The target is a bacterial addiction module toxin, the toxic partner of a toxin-antitoxin pair.

Target sequence: MYQVKFTSAFKKSYKRIKKRGLEMALLDEVIEKLRLGQTLEEKYRDHELKGNFVGFRECHIKPDWLLIYLIEDDILTLTLADTGSHADLFKM

Its binding site combines hydrophobic side chains (L49, F53, F56, I68), the acidic E58, a helix around S8, and the C-terminal stretch from L89 to M92. The binder is a nanobody, numbered sequentially along its chain.

Starting nanobody: QVQLQESGGGLVQAGGSLRLSCAASGNTLNLPKMGWYRQAPGKEREFVAGIDFDRTLYADSVKGRFTISRDNAKNTVYLQMNSLKPEDTAVYYCAADDLETAKTYWGQGTQVTVSS

The two are predicted to dock like this:
Amino acid sequence: MYQVKFTSAFKKSYKRIKKRGLEMALLDEVIEKLRLGQTLEEKYRDHELKGNFVGFRECHIKPDWLLIYLIEDDILTLTLADTGSHADLFKM
Amino acid sequence: QVQLQESGGGLVQAGGSLRLSCAASGNTLNLPKMGWYRQAPGKEREFVAGIDFDRTLYADSVKGRFTISRDNAKNTVYLQMNSLKPEDTAVYYCAADDLETAKTYWGQGTQVTVSS
């Protein structure tokens, strides 16, 4: 349904959480649902992020495991922006 | 390329307040994550506060005293520092992460000195 694009931030974060031993199949399952245009189940607590970055959304793979993404319907593109715990996402 | 410029530092007595500003210029379209770090002499740089899209996070030592906010129209992040303590004395650095490149930009820092 959508073409999947990865930011450099997502690629770094993906590698980090994979080394940490998190169950990557859980993340991959959610990504596939989003790629197919499916509505995420309530347990993922999917919601829009506010501010200047219009269209960005956040969902929860687990309570402290976030996926930040953007869907651009006009170009049929799903951008995976970042992933990780709340603490991981604030680290610079 | 992105440049960050901090301002608002200075000398203040304990219990006082300061407001720091960090203006971002250049290619700022991919900077959802911005924040403040500080470094006292002889210590490691430590996280103070961050804003990531519409979420904020604070170090435990500043919760309830410091507030981070952002003016998206001006690409400027603010740190309101209240009830300042001598242990808040440090050079405060603004930082921003470029979402697309994963590059982190740092400002030059602004000195905050809290006298007892």

All structures and binding effects here come from computation, not experiment. Each variant is built on the best design so far, called the baseline, and compared with it.

## Variant 1: L31W

What does a bulkier side chain in CDR1, L31W, do to binding?

Prediction: Modelled affinity stays about the same, so the baseline stands. Binder L31 only grazes target F53, and tryptophan finds no lasting contact. Binder K33 also stops packing against target F90, with little apparent cost.

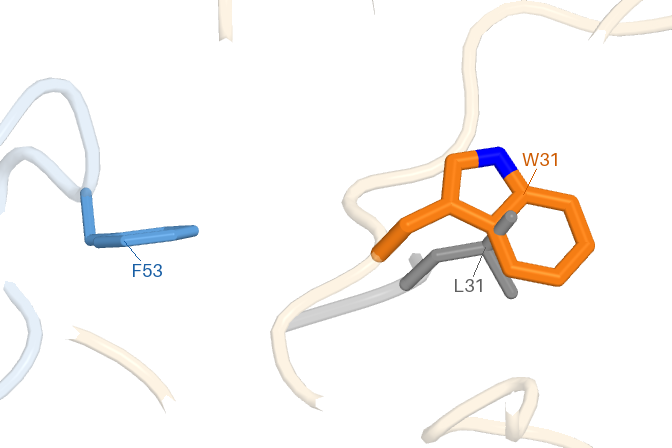
L31W beside target F53, with the old side chain in gray, the new one in orange and target residues in blue. Throughout, dashed lines are the polar contacts of just the one model drawn; the description keeps to bonds found in a majority of the models.

## Variant 2: I51G

What happens when I51G removes a side chain from CDR2?

Prediction: The variant is less likely to bind, by the model, and is set aside. Binder I51 makes only marginal contact with target F90, yet with glycine the nanobody cannot be placed reliably. The isoleucine may matter mainly as a support for the shape of CDR2.

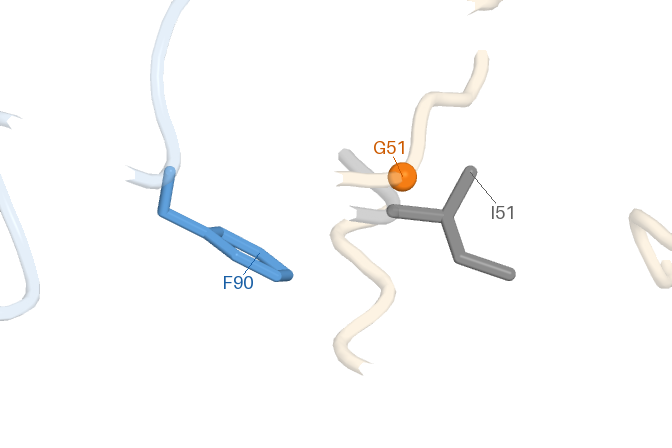
I51G shown with target F90.

## Variant 3: L99V

How does the shorter hydrophobic side chain of L99V fare in CDR3?

Prediction: It is predicted to impair binding, and leucine stays. Binder L99 rests against target F56 and A81, whereas the valine variant has no dependable binding arrangement. Valine branches closer to the backbone and may not reach this nonpolar patch.

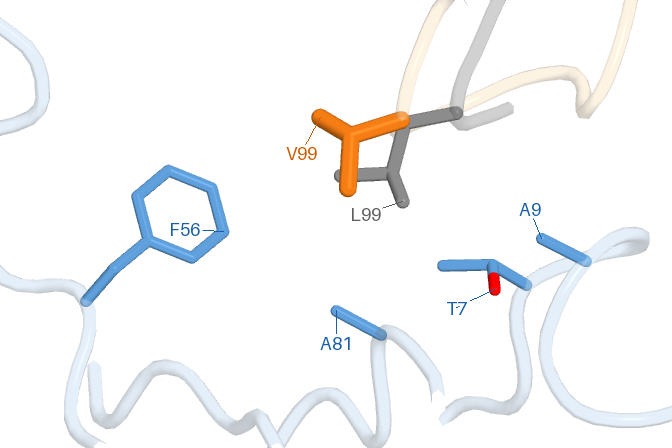
L99V with target T7, A9, F56 and A81.

## Variant 4: I51P

What if CDR2 receives a proline through I51P?

Prediction: Predicted affinity falls, leaving the baseline unchanged. The light contact of binder I51 with target F90 gives way to an uncertain complex. Flexible glycine and rigid proline both do poorly here, which suggests that isoleucine's bulk or backbone preference helps organize the loop.

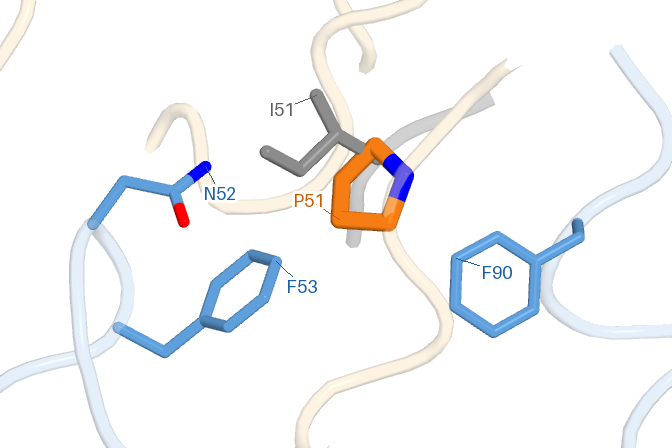
I51P with target N52, F53 and F90.

## Variant 5: D52N

What follows when D52N turns a CDR2 acid into an amide?

Prediction: Binding is predicted to improve, and D52N joins the baseline. Binder N52 keeps the aspartate's packing against target F90 and adds a hydrogen bond to the backbone of target L89. Asparagine can donate a hydrogen bond to a backbone carbonyl, which a charged aspartate cannot, and this plausibly explains the gain. Farther away, binder L99 acquires a backbone-to-backbone hydrogen bond with target A9.

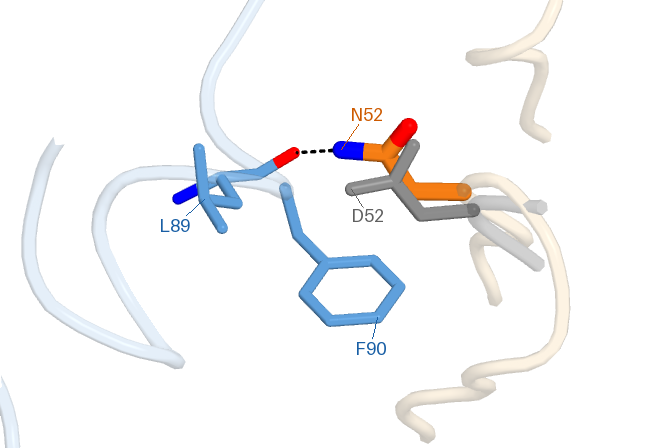
D52N with target L89 and F90.

## Variant 6: L29Y/D54S

How does the nanobody respond to L29Y/D54S, in CDR1 and CDR2?

Prediction: By the model, it is about as likely to bind as before, and neither substitution is kept. Binder position 29 just brushes target F53 as either leucine or tyrosine. Binder S54 still lies against target K50 but lacks the aspartate's hydrogen bond to that residue's backbone. The pair does not reveal whether both changes are harmless or one offsets the other.

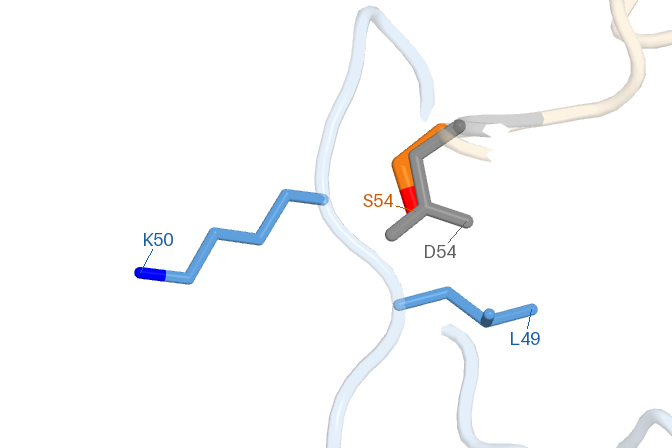
D54S with target L49 and K50.

## Variant 7: K33I

What is the effect of K33I, which makes a charged CDR1 residue hydrophobic?

Prediction: Computed affinity falls sharply, so lysine remains. In the baseline, binder K33 lies along target L89, F90, K91 and M92 and hydrogen-bonds to the K91 backbone. No trustworthy complex emerges with isoleucine. The target's tail probably suits a long, flexible chain ending in a hydrogen-bond donor, and isoleucine offers neither the reach nor the donor.

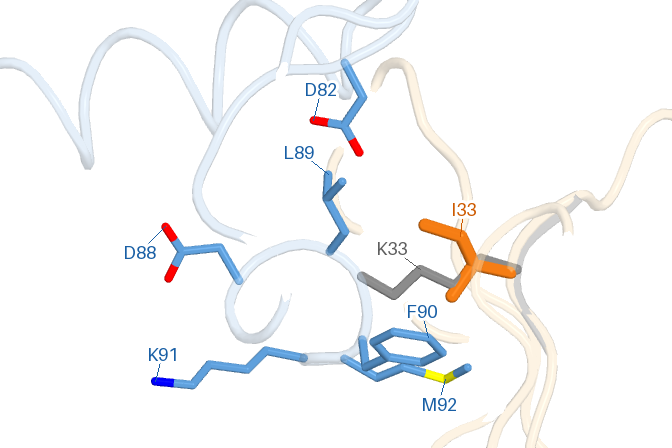
K33I laid onto the earlier design's pose, with target D82, D88, L89, F90, K91 and M92.

## Variant 8: P32L/A102K

What comes of enlarging residues in CDR1 and CDR3 with P32L/A102K?

Prediction: The pair is predicted to impair binding severely and is dropped. Binder P32 ordinarily meets target F53, and binder A102 meets target S8, but the variant's placement is too uncertain to assign contacts. Losing proline could loosen CDR1, or lysine could crowd the target helix near the positive K12. Neither substitution can be blamed alone.

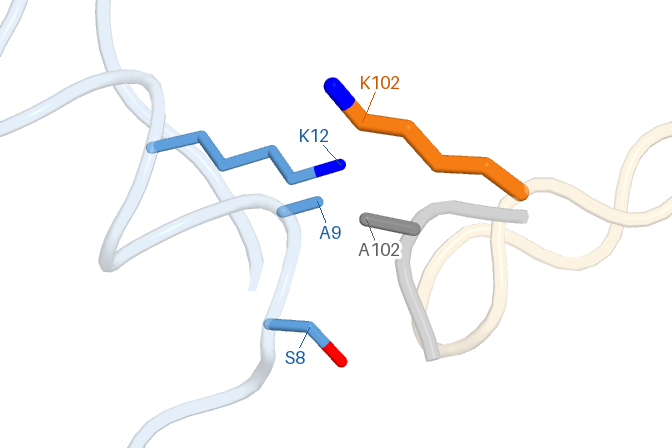
A102K with target S8, A9 and K12.

## Variant 9: N52E/F53W

Where does N52E/F53W, an acid and a larger ring in CDR2, take the design?

Prediction: The model makes it less likely to bind, and the baseline holds. Binder E52 packs against target L89 and F90, with its hydrogen bond moving from the L89 backbone to that of F90. Binder W53 keeps the phenylalanine's contacts with target L49, F53, F56 and I68 and also reaches A81.

Elsewhere, binder K33 gains a salt bridge to target D82 but loses its bond to the target K91 backbone. Binder E100 loses its backbone pairing with target S8, and binder D54 comes near the like-charged target E58. These shifts may outweigh the added contacts.

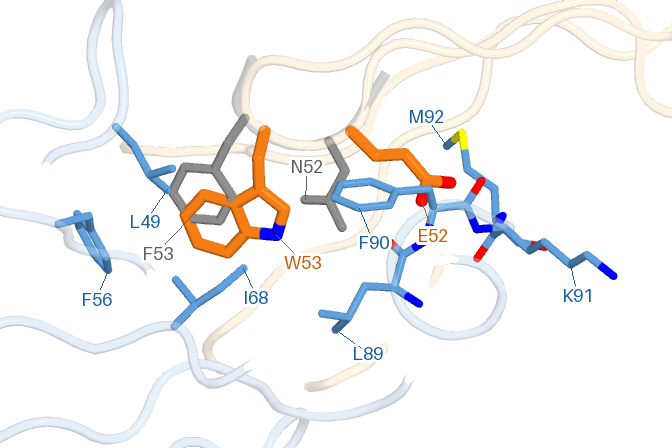
N52E/F53W with target L49, F56, I68 and L89 through M92.

## Variant 10: R55K/A102S

What do the conservative substitutions R55K/A102S, in CDR2 and CDR3, bring?

Prediction: Predicted affinity rises greatly, and both enter the baseline alongside D52N. Binder K55 preserves the arginine's salt bridge with target E58, while its packing shifts from target H86 and F90 to L66, L89 and F90. The slimmer lysine may fit better among these hydrophobic residues.

Binder S102 sits against target S8 as alanine does. Binder E100 also gains a salt bridge to target K5, although binder K33 no longer packs against target L89. Because the substitutions arrive together, they share the credit.

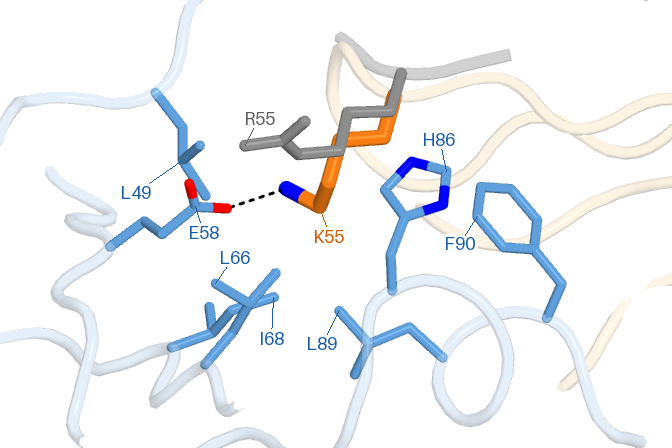
R55K with target residues including E58, L66, H86, L89 and F90.

## Variant 11: D54I/L99V

How do branched hydrophobic residues in CDR2 and CDR3, D54I/L99V, perform?

Prediction: This variant is far less likely to bind, by the model, and is not retained. Binder D54 contacts target L49 and K50 and hydrogen-bonds to the K50 backbone. Binder L99 contacts target T7, F56 and A81 and pairs with the A9 backbone. With both replaced, no reliable binding mode appears. L99V alone is unfavorable in the starting design, so it probably contributes, but the share of D54I is unknown.

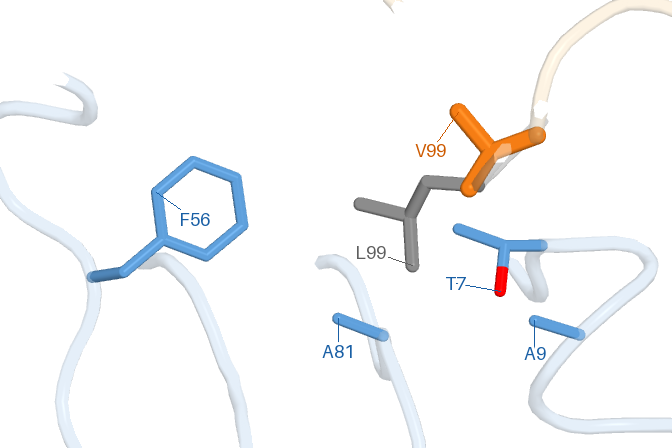
L99V laid onto the earlier design's pose, with target T7, A9, F56 and A81.

## Variant 12: T56S

What does removing a methyl group from CDR2 with T56S do?

Prediction: Modelled affinity falls, and threonine is kept. Binder T56 skims target H86 and F90, while serine skims only F90. Binder K55 loses contact with target L66, and the salt bridge from binder E100 to target K5 disappears, though binder D97 now meets target M92. Threonine may help by positioning its neighbors.

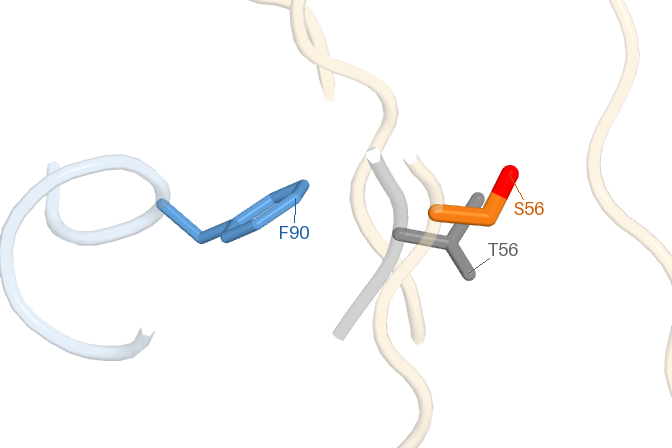
T56S shown with target F90.

## Variant 13: L31M/F53Y

What happens with L31M/F53Y, which puts methionine in CDR1 and adds a hydroxyl to the CDR2 ring?

Prediction: The combination is predicted to impair binding and is left behind. Binder M31 loses the leucine's faint contact with target F53, while binder Y53 still meets target L49, F53, F56 and I68. Binder R70 and D97 pick up contacts with target F53 and M92, respectively.

However, binder L99 leaves target F56, binder E100 loses its backbone pairing with target S8, and binder D54 approaches the acidic target E58. The last two shifts also accompany N52E/F53W, hinting that a larger ring at binder position 53 unsettles the fit.

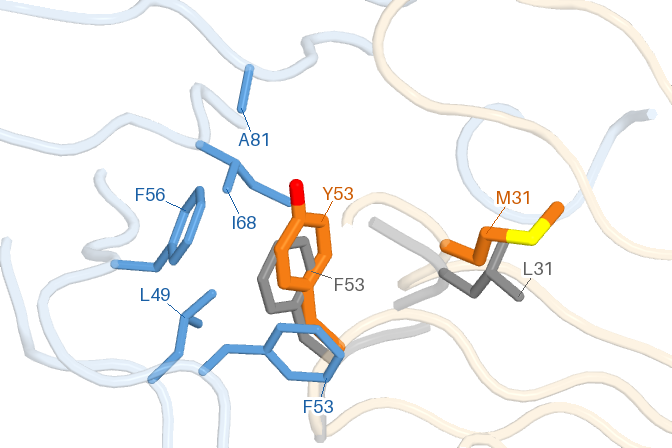
L31M/F53Y with target L49, F53, F56, I68 and A81.

## Variant 14: G50Y/T56Q

How does adding bulk to CDR2 through G50Y/T56Q turn out?

Prediction: Expected affinity falls steeply, and the baseline is unchanged. Binder G50 and T56 both lie at the edge of contact with target F90, and the variant cannot be positioned with confidence. Tyrosine may crowd the space that glycine leaves open, or glutamine may fail to replace threonine's support.

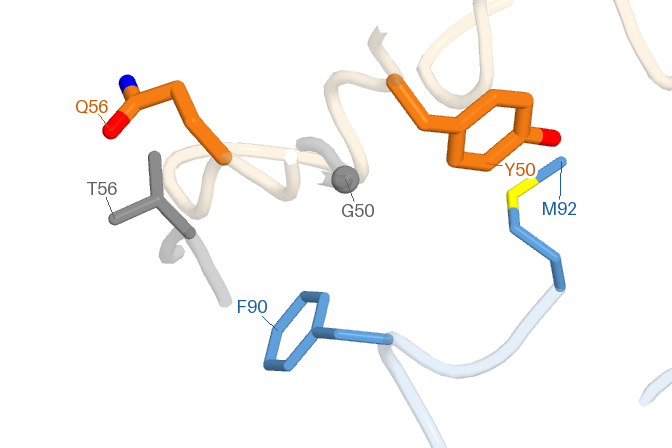
G50Y/T56Q with target F90 and M92.

## Variant 15: G35P/F53L

What results from G35P/F53L, with proline in CDR1 and leucine in CDR2?

Prediction: Binding becomes much less likely, by the model, and neither is adopted. Binder G35 scarcely reaches target M92, whereas binder F53 nestles among target L49, F53, F56 and I68. The variant yields no convincing complex. Leucine may underfill that hydrophobic patch, but proline could equally distort the nanobody's backbone.

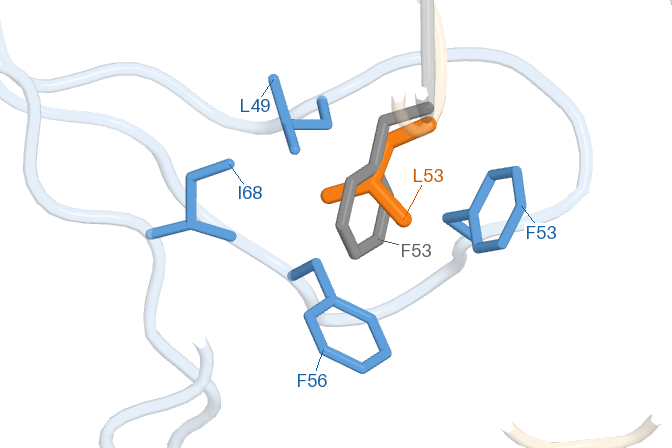
F53L with target L49, F53, F56 and I68.

## Variant 16: D54S

What does D54S do on its own in the current baseline?

Prediction: It is predicted to impair binding strongly, so aspartate stays. Binder S54 still touches target K50 but gives up the hydrogen bond to its backbone and the packing against target L49. Binder K55 also loses target L66.

The same substitution makes little difference in variant 6, where that hydrogen bond is lost too. Aspartate may matter more once R55K/A102S is present, or L29Y may compensate in that pair. The contacts do not settle which.

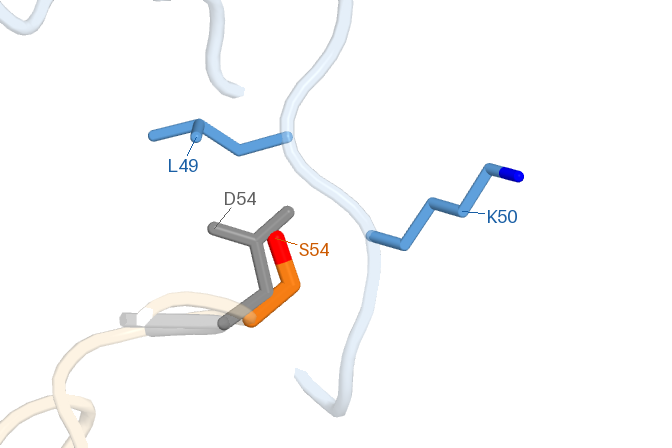
D54S with target L49 and K50.

## Variant 17: K55N

How does the shorter, neutral side chain of K55N fare in CDR2?

Prediction: Predicted affinity falls by a wide margin, and lysine is retained. Binder N55 forms a hydrogen bond to target E58 in place of the salt bridge, and packs against target H86 and F90 instead of L66, L89 and F90. Binder T104 also loses contact with target M92. Both positive charge and a long carbon chain appear useful here.

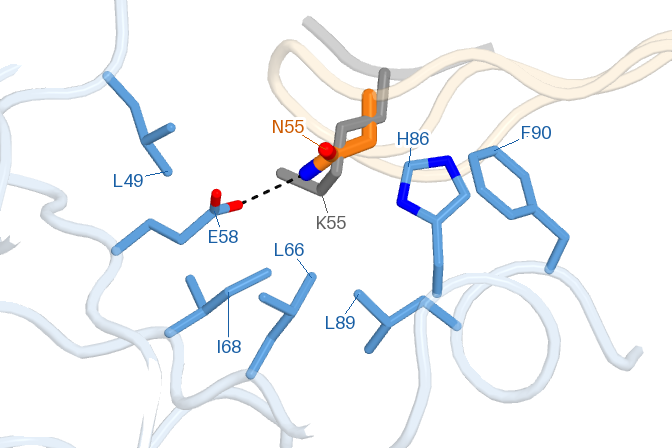
K55N with target residues including E58, L66, H86, L89 and F90.

## What the predictions favor

The best design overall carries D52N/R55K/A102S. By the model it is far more likely to bind than the starting nanobody, with moderate confidence in its interface.

Final nanobody: QVQLQESGGGLVQAGGSLRLSCAASGNTLNLPKMGWYRQAPGKEREFVAGINFDKTLYADSVKGRFTISRDNAKNTVYLQMNSLKPEDTAVYYCAADDLETSKTYWGQGTQVTVSS

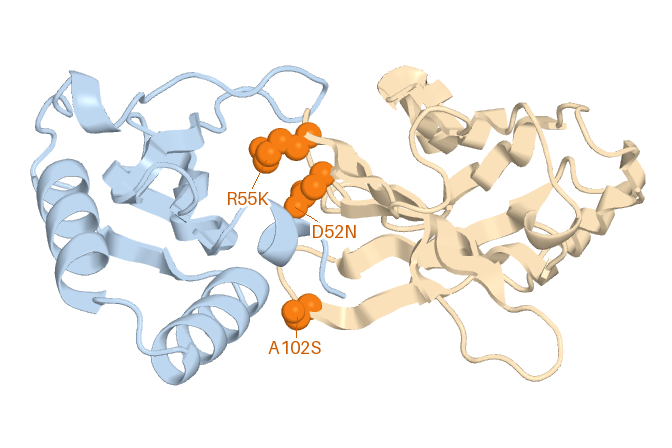
The final complex, with the target in pale blue, the binder in pale orange and the side chains of D52N/R55K/A102S as orange spheres.

The predictions favor an interface centered on the binder's CDR2. That means an amide at position 52 for the target L89 backbone, phenylalanine at 53 for the hydrophobic patch, and aspartate at 54 for the target K50 backbone. Lysine at 55, introduced with serine at 102, pairs with target E58 while lying against target L66, L89 and F90. Around this core, binder K33 hydrogen-bonds to the target's tail, binder L99 reaches target F56 and A81, and binder E100 engages target K5 and S8.

The predictions argue against shortening binder K33, K55 or L99, and against replacing binder I51 or T56 merely because they make little contact. Other residues at binder position 53, proline at 35, and extra bulk at 32, 50 or 102 also call for caution, though that evidence comes only from paired substitutions.